Nanobody variants against an Actinomycetes integron gene cassette protein

The surface covered by the nanobody was a patch of beta strands and neighbouring loops on an integron gene cassette protein from Actinomycetes. It included two tryptophans close together in sequence, a short loop running from a glycine to a proline, and a glutamate-rich stretch near the C-terminus.

Target sequence: MTHEVLRGVAWPYPDGQFPQHLGIVVHRTVLEGEEPARLVTHWDDGDWTMADGVNDPNGNAALVCVEHMVAMDDTLAPLATMPPGTQAWRWKSSDPWTIEPHEIEAQA

Starting nanobody sequence: QLQLVESGGGLVQAGGSMRLSCAASGSISNYAMGWHRQAPGKQRELVAAIKSGVTYYDDSVKGRFTISRDNTKNTVYLQMNSLKVEDTAVYYCARASLLTFNFDYWGQGTQVTVSS

Every structure and every outcome described here was predicted by computation, and none was measured. Residues are numbered sequentially along each chain, without an antibody numbering scheme. Each step was made on the best design so far, called the baseline, and compared with it.

Step 1 was K51F in CDR2. The binder's lysine lay against target W89 and W91 and formed a salt bridge with target E100. The change was predicted to be very harmful, and the variant could not be placed on the target with confidence. A phenyl ring cannot pair with a carboxylate, so the loss of the salt bridge was a likely cause.

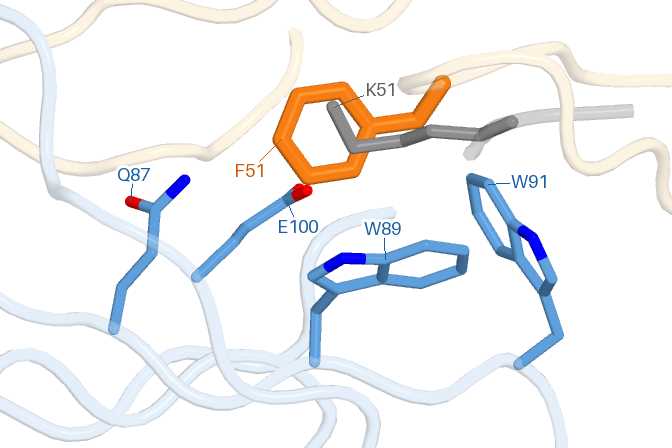
K51F beside target Q87, W89, W91 and E100, with the old side chain in gray, the new one in orange and target residues in blue. Each close-up shows one of several predicted models, with close polar atoms joined by dashes; the discussion ignores those that don't recur across predictions.

Step 2, K51N, put a short, neutral amide in place of the same lysine, next to the target's tryptophans and E100. This too was predicted to be very harmful, and no reliable complex emerged. Polarity alone was apparently not enough, since asparagine has neither lysine's charge nor its long stem to lay against a ring.

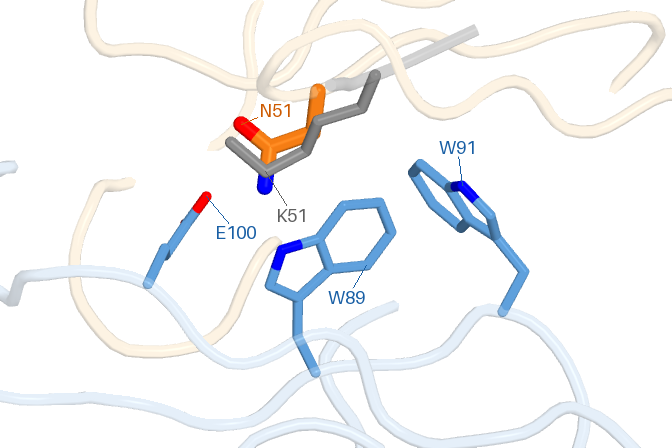
K51N with target W89, W91 and E100.

Step 3 made N102F in CDR3, where the asparagine only grazed target V54. The prediction was that it was harmless, with no real gain, so the baseline stayed. The ring rested on target V54 and N55, but the added contact did not translate into a better design.

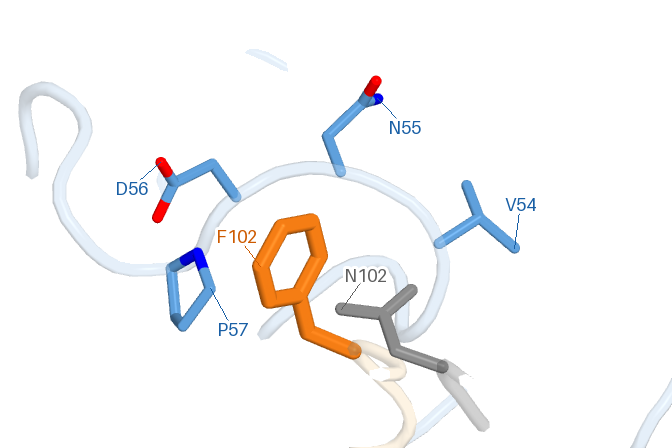
N102F beside the target loop of V54, N55, D56 and P57.

Step 4 combined V54A and T55R in CDR2. The binder's V54 leaned on target W89 and made a backbone hydrogen bond to target W91, which binder T55 hardly reached. Together the changes were predicted to be severely harmful, leaving the binding arrangement uncertain. Trimming the valine may have uncovered W89, or the arginine may have fitted poorly, but the effects could not be separated.

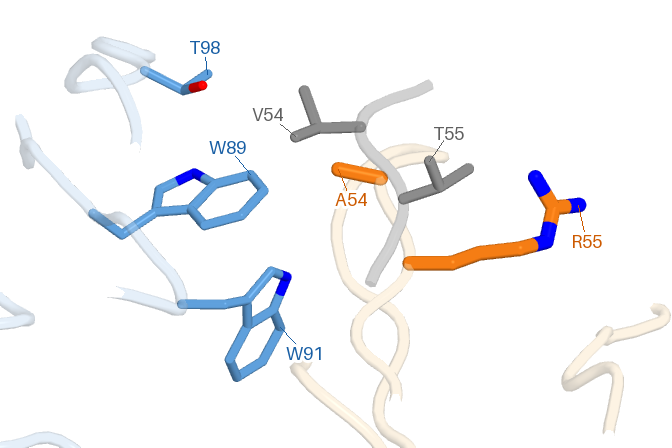
V54A and T55R with target W89, W91 and T98.

Step 5 was L99G in CDR3, removing a side chain that only brushed target L39 and H102. It was predicted to be very helpful, and the variant became the baseline. G99 made a backbone hydrogen bond to target Q87. The leucine had offered little contact, and glycine's small size and backbone freedom probably let the loop settle closer to the strand.

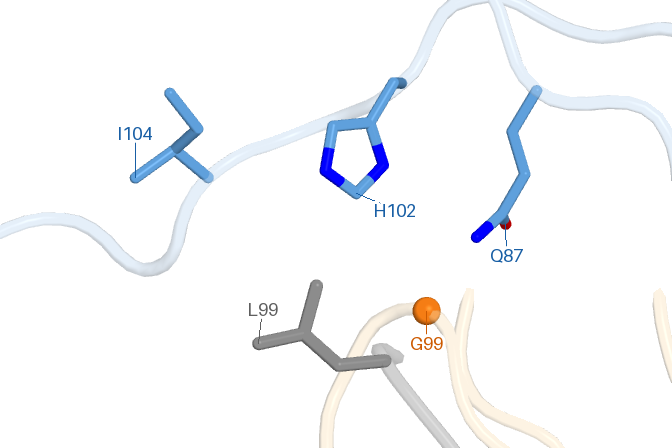
L99G with target Q87, H102 and I104.

Step 6 paired K51F with N102H. In the new baseline, binder K51 touched target W89 and paired with E100, while binder N102 lay on target V54 and hydrogen bonded to the backbones of G53 and N55. The pair was predicted to be very harmful and gave no trustworthy pose. K51F alone had done the same to the starting design, so little could be learned about the histidine.

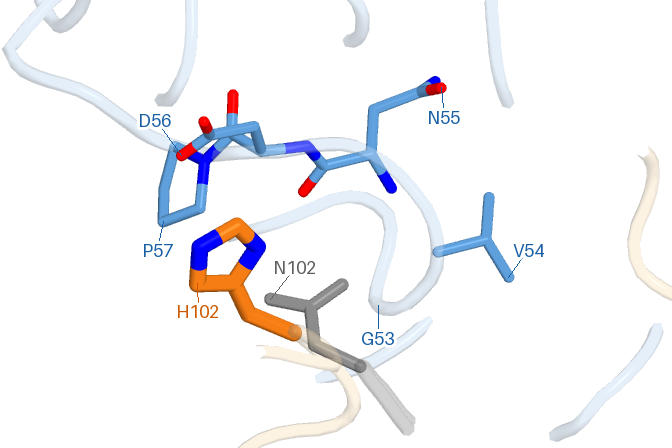
N102H with target G53, V54, N55, D56 and P57.

Step 7, F101Y, added a hydroxyl to a CDR3 ring that sat among target L39, G53, W89, R90 and W91, its main chain hydrogen bonded to that of G53. This small addition was predicted to be highly harmful. The variant had no dependable placement, so the reason could only be inferred: the site may have lacked room for the hydroxyl, or a partner to repay its removal from water.

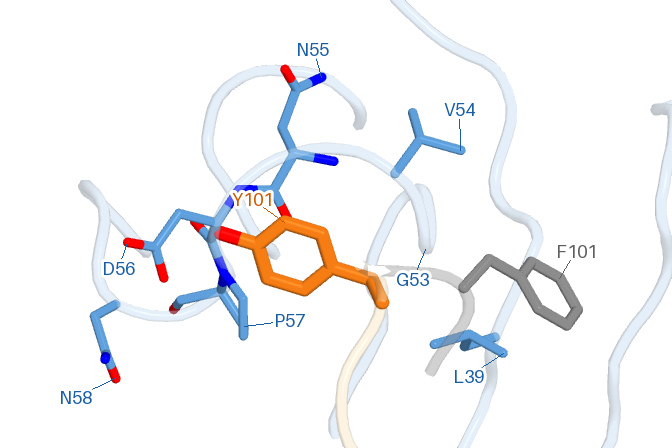
F101Y laid onto the earlier design's pose, with target L39 and the loop from G53 to N58.

Step 8 brought together A49M in CDR2 and L98S in CDR3. The alanine touched target W91, and the leucine lay along target E103, I104 and E105. A strongly harmful effect was predicted, with no convincing complex. Methionine could have crowded the tryptophan and serine could have given up the leucine's packing, though neither change was tested alone.

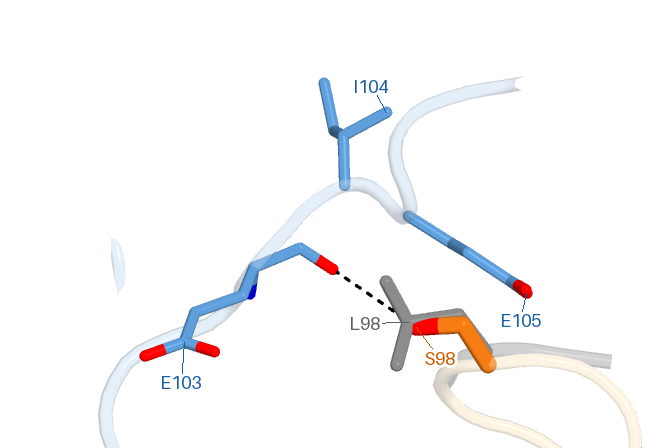
L98S with target E103, I104 and E105.

Step 9, L98K, placed a positive charge where the leucine met target E103, I104 and E105. It was predicted to be harmful. The lysine formed a salt bridge with E103 and a backbone hydrogen bond to E105, but no longer touched I104. Nonpolar contact with that isoleucine seemed to be worth more than a charge pair, which often yields little when exposed to water.

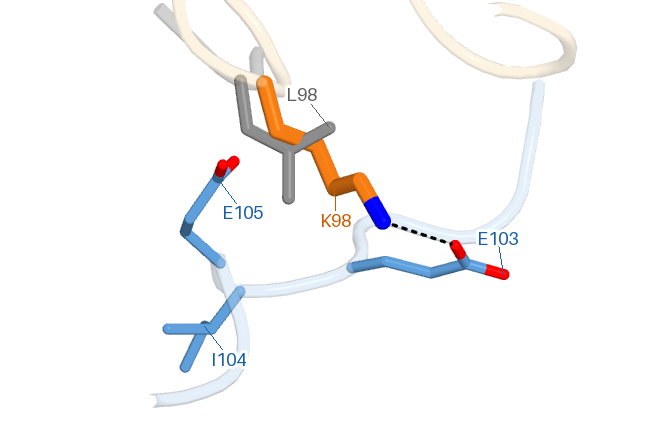
L98K with target E103, I104 and E105.

Step 10 made S52R and N102Y. Binder S52 hydrogen bonded to target E100, and binder N102 contacted target G53, V54 and N55. The combination was predicted to be helpful, and both changes joined G99 in the baseline. R52 formed a salt bridge with target E100 and lay against W89, while Y102 kept the main-chain bond to target G53 and spread over V54, N55, D56 and P57. Elsewhere, binder A32 reached target W91, binder T100 reached target L39, and binder F101 traded packing on target G53 for R38. The charge pair, the wider cover of the loop, or both could have accounted for the gain.

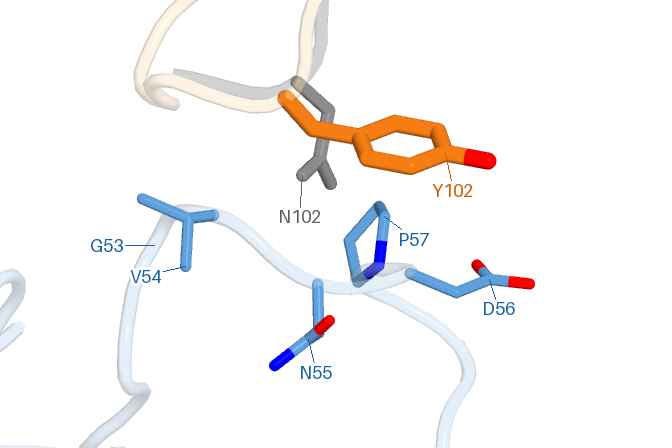
N102Y with the target loop from G53 to P57.

Step 11 combined K51R and L98P. The lysine had contacted target W89 and E100, and the leucine target E103 through E105. The predicted effect was very harmful. R51 kept both of the lysine's contacts and added a hydrogen bond to target Q87, whereas P98 only skimmed target A106. Binder A32 and R52 also came away from target W91 and W89, respectively. The contacts pointed toward the proline, which restricts a loop's backbone, but the bulkier arginine could not be cleared.

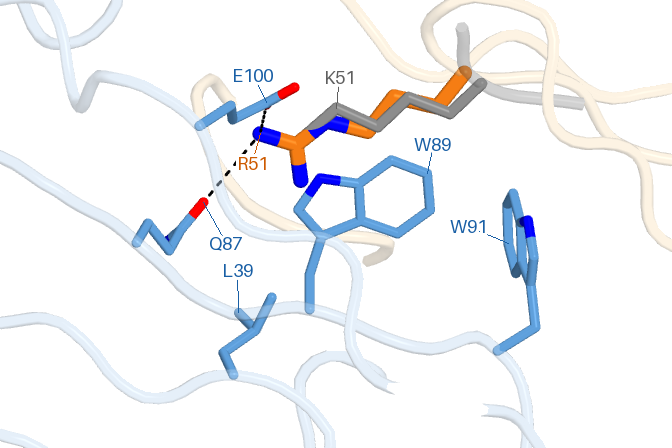
K51R with target L39, Q87, W89, W91 and E100.

Step 12, L98F, set a larger hydrophobic side chain in the leucine's place along target E103, I104 and E105. It was predicted to be very harmful. The ring touched the same residues, but binder G99 lost its hydrogen bond to target Q87, binder F101 left target L39, and binder R52 left target W89. Making room for the ring had probably shifted CDR3 and disturbed the wider interface.

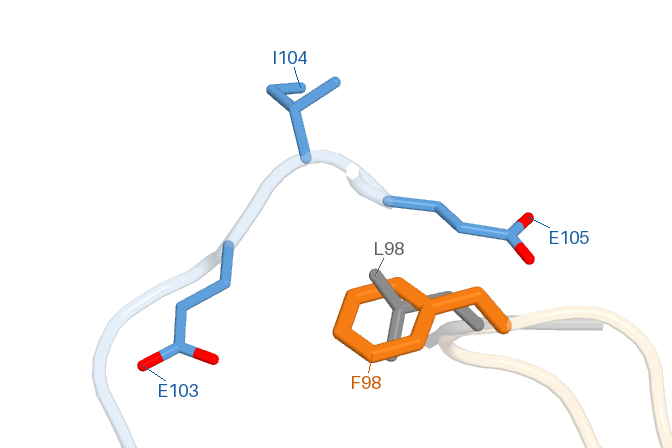
L98F with target E103, I104 and E105.

Step 13 was F101L. The phenylalanine by then contacted target R38, L39, W89, R90 and W91, as well as the backbone of G53. Predicted to be helpful, the change was carried into the baseline. L101 retained only R38, W91 and the main-chain bond to G53, but binder F103 now rested on target W91 too. Taken with the tyrosine result, this suggested a tight site where a smaller nonpolar side chain let its neighbours fit better.

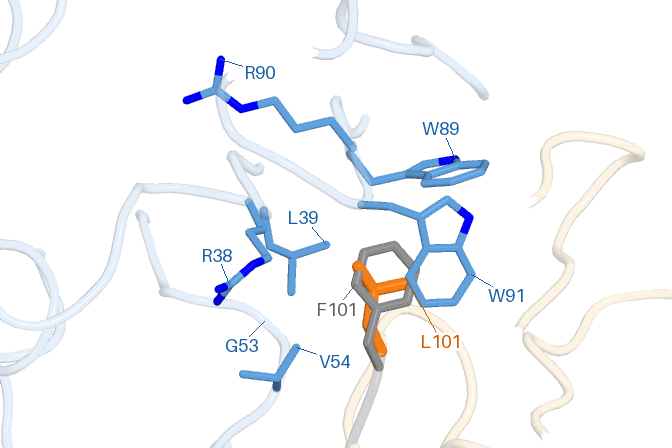
F101L with target R38, L39, G53, V54, W89, R90 and W91.

Step 14 joined T100I with Y102K in CDR3. The threonine touched target L39, and the tyrosine covered target V54 through P57. The two were predicted to be harmful together. I100 still met L39, while K102 held only target V54 and the main-chain bond to G53. Binder L98 gained a backbone hydrogen bond to target E105 and binder L101 reached target L39, evidently without making up the difference. Uncovering the target loop was a plausible cause, although the isoleucine may have contributed.

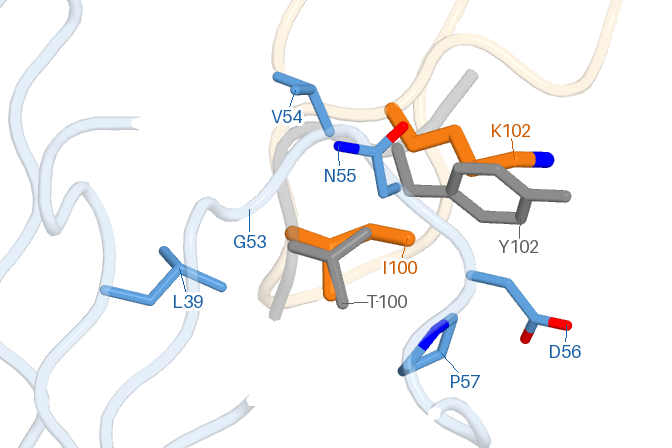
Y102K and T100I with target L39 and the loop from G53 to P57.

Step 15, Y102R, changed only the tyrosine lying across target V54 through P57. This was predicted to be harmless but no improvement, and Y102 stayed. The arginine kept the bond to target G53 and reached V54, N55 and D56, though not P57, and binder T100 lost contact with target L39. Its long stem and flat guanidinium group may have stood in for much of the ring.

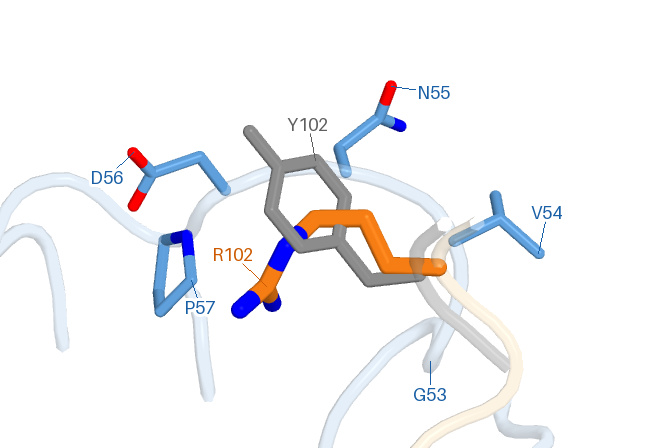
Y102R with target G53, V54, N55, D56 and P57.

Step 16 made K51Y, replacing the lysine that lay on target W89 and paired with E100. The change was predicted to be very harmful. The tyrosine pressed against target W89, W91 and E100 and hydrogen bonded to the glutamate. A neutral hydrogen bond apparently could not replace the salt bridge, in keeping with the phenylalanine and asparagine results.

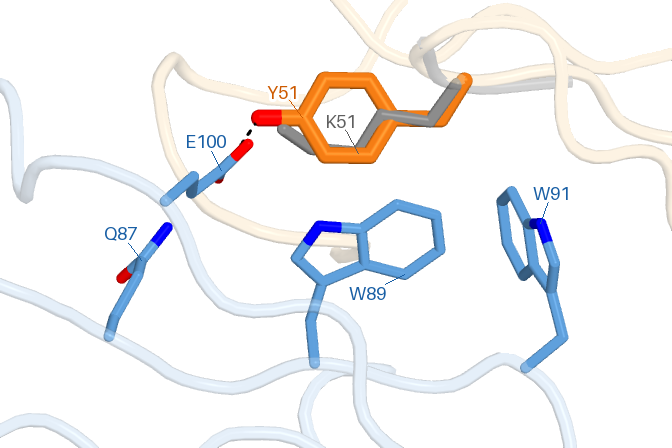
K51Y with target Q87, W89, W91 and E100.

Step 17 combined T55V and Y56H in CDR2. The threonine made only glancing contact with target W91, and the tyrosine lay against target W91 and K92. The pair was predicted to be harmless, about level with the baseline, and was not carried forward. V55 and H56 reproduced the old contacts, probably because each roughly preserved the shape of the residue it replaced.

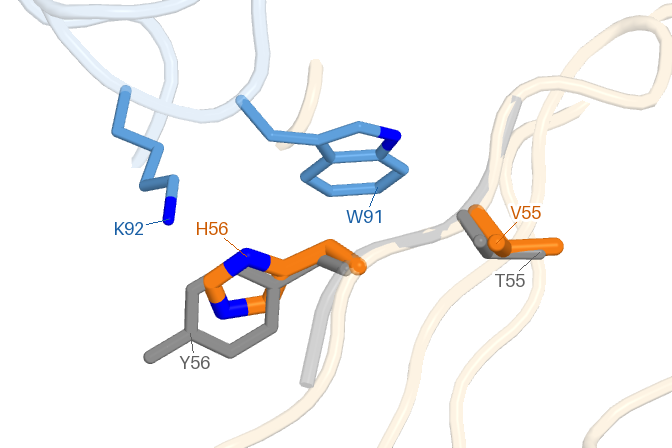
Y56H and T55V with target W91 and K92.

The best design of the series carried S52R, L99G, F101L and N102Y. It ranked far above the start, and its interface was predicted with confidence.

Best nanobody sequence: QLQLVESGGGLVQAGGSMRLSCAASGSISNYAMGWHRQAPGKQRELVAAIKRGVTYYDDSVKGRFTISRDNTKNTVYLQMNSLKVEDTAVYYCARASLGTLYFDYWGQGTQVTVSS

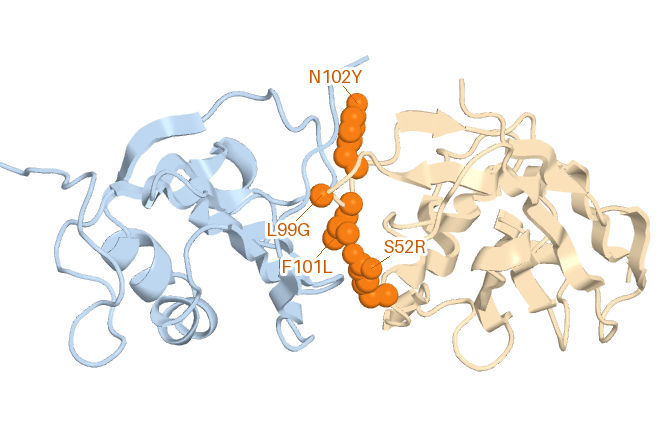
The whole final complex, with the target in pale blue, the binder in pale orange and the side chains that differ from the start as orange spheres.

Overall, the predictions favored a binder that surrounded the target's two tryptophans and brought positive charge to target E100. In the best design, binder K51, R52 and V54 covered target W89, while binder A32, A49, Y56, L101 and F103 gathered around target W91. Lysine at binder position 51 was the clearest preference, since every neutral replacement tried was predicted to be very harmful. Arginine at 52 paired with target E100 and E103, though its benefit was never separated from that of Y102.

In CDR3, the predictions favored a close fit over added bulk. That meant leucine at 98 against target I104, glycine at 99 with its backbone bonded to target Q87, and leucine at 101 against target R38 and W91. Binder positions 101 and 102 both held target G53 through the main chain, and tyrosine or arginine at 102 served about equally to cover the adjoining target loop. Binder positions 55 and 56 tolerated a pair of similarly shaped replacements. The single changes to avoid were loss of the charge at 51, lysine or phenylalanine at 98, and tyrosine at 101. Enlarging binder A49, shrinking binder V54, and placing serine or proline at 98 or lysine at 102 were also suspect, but only on the evidence of paired changes.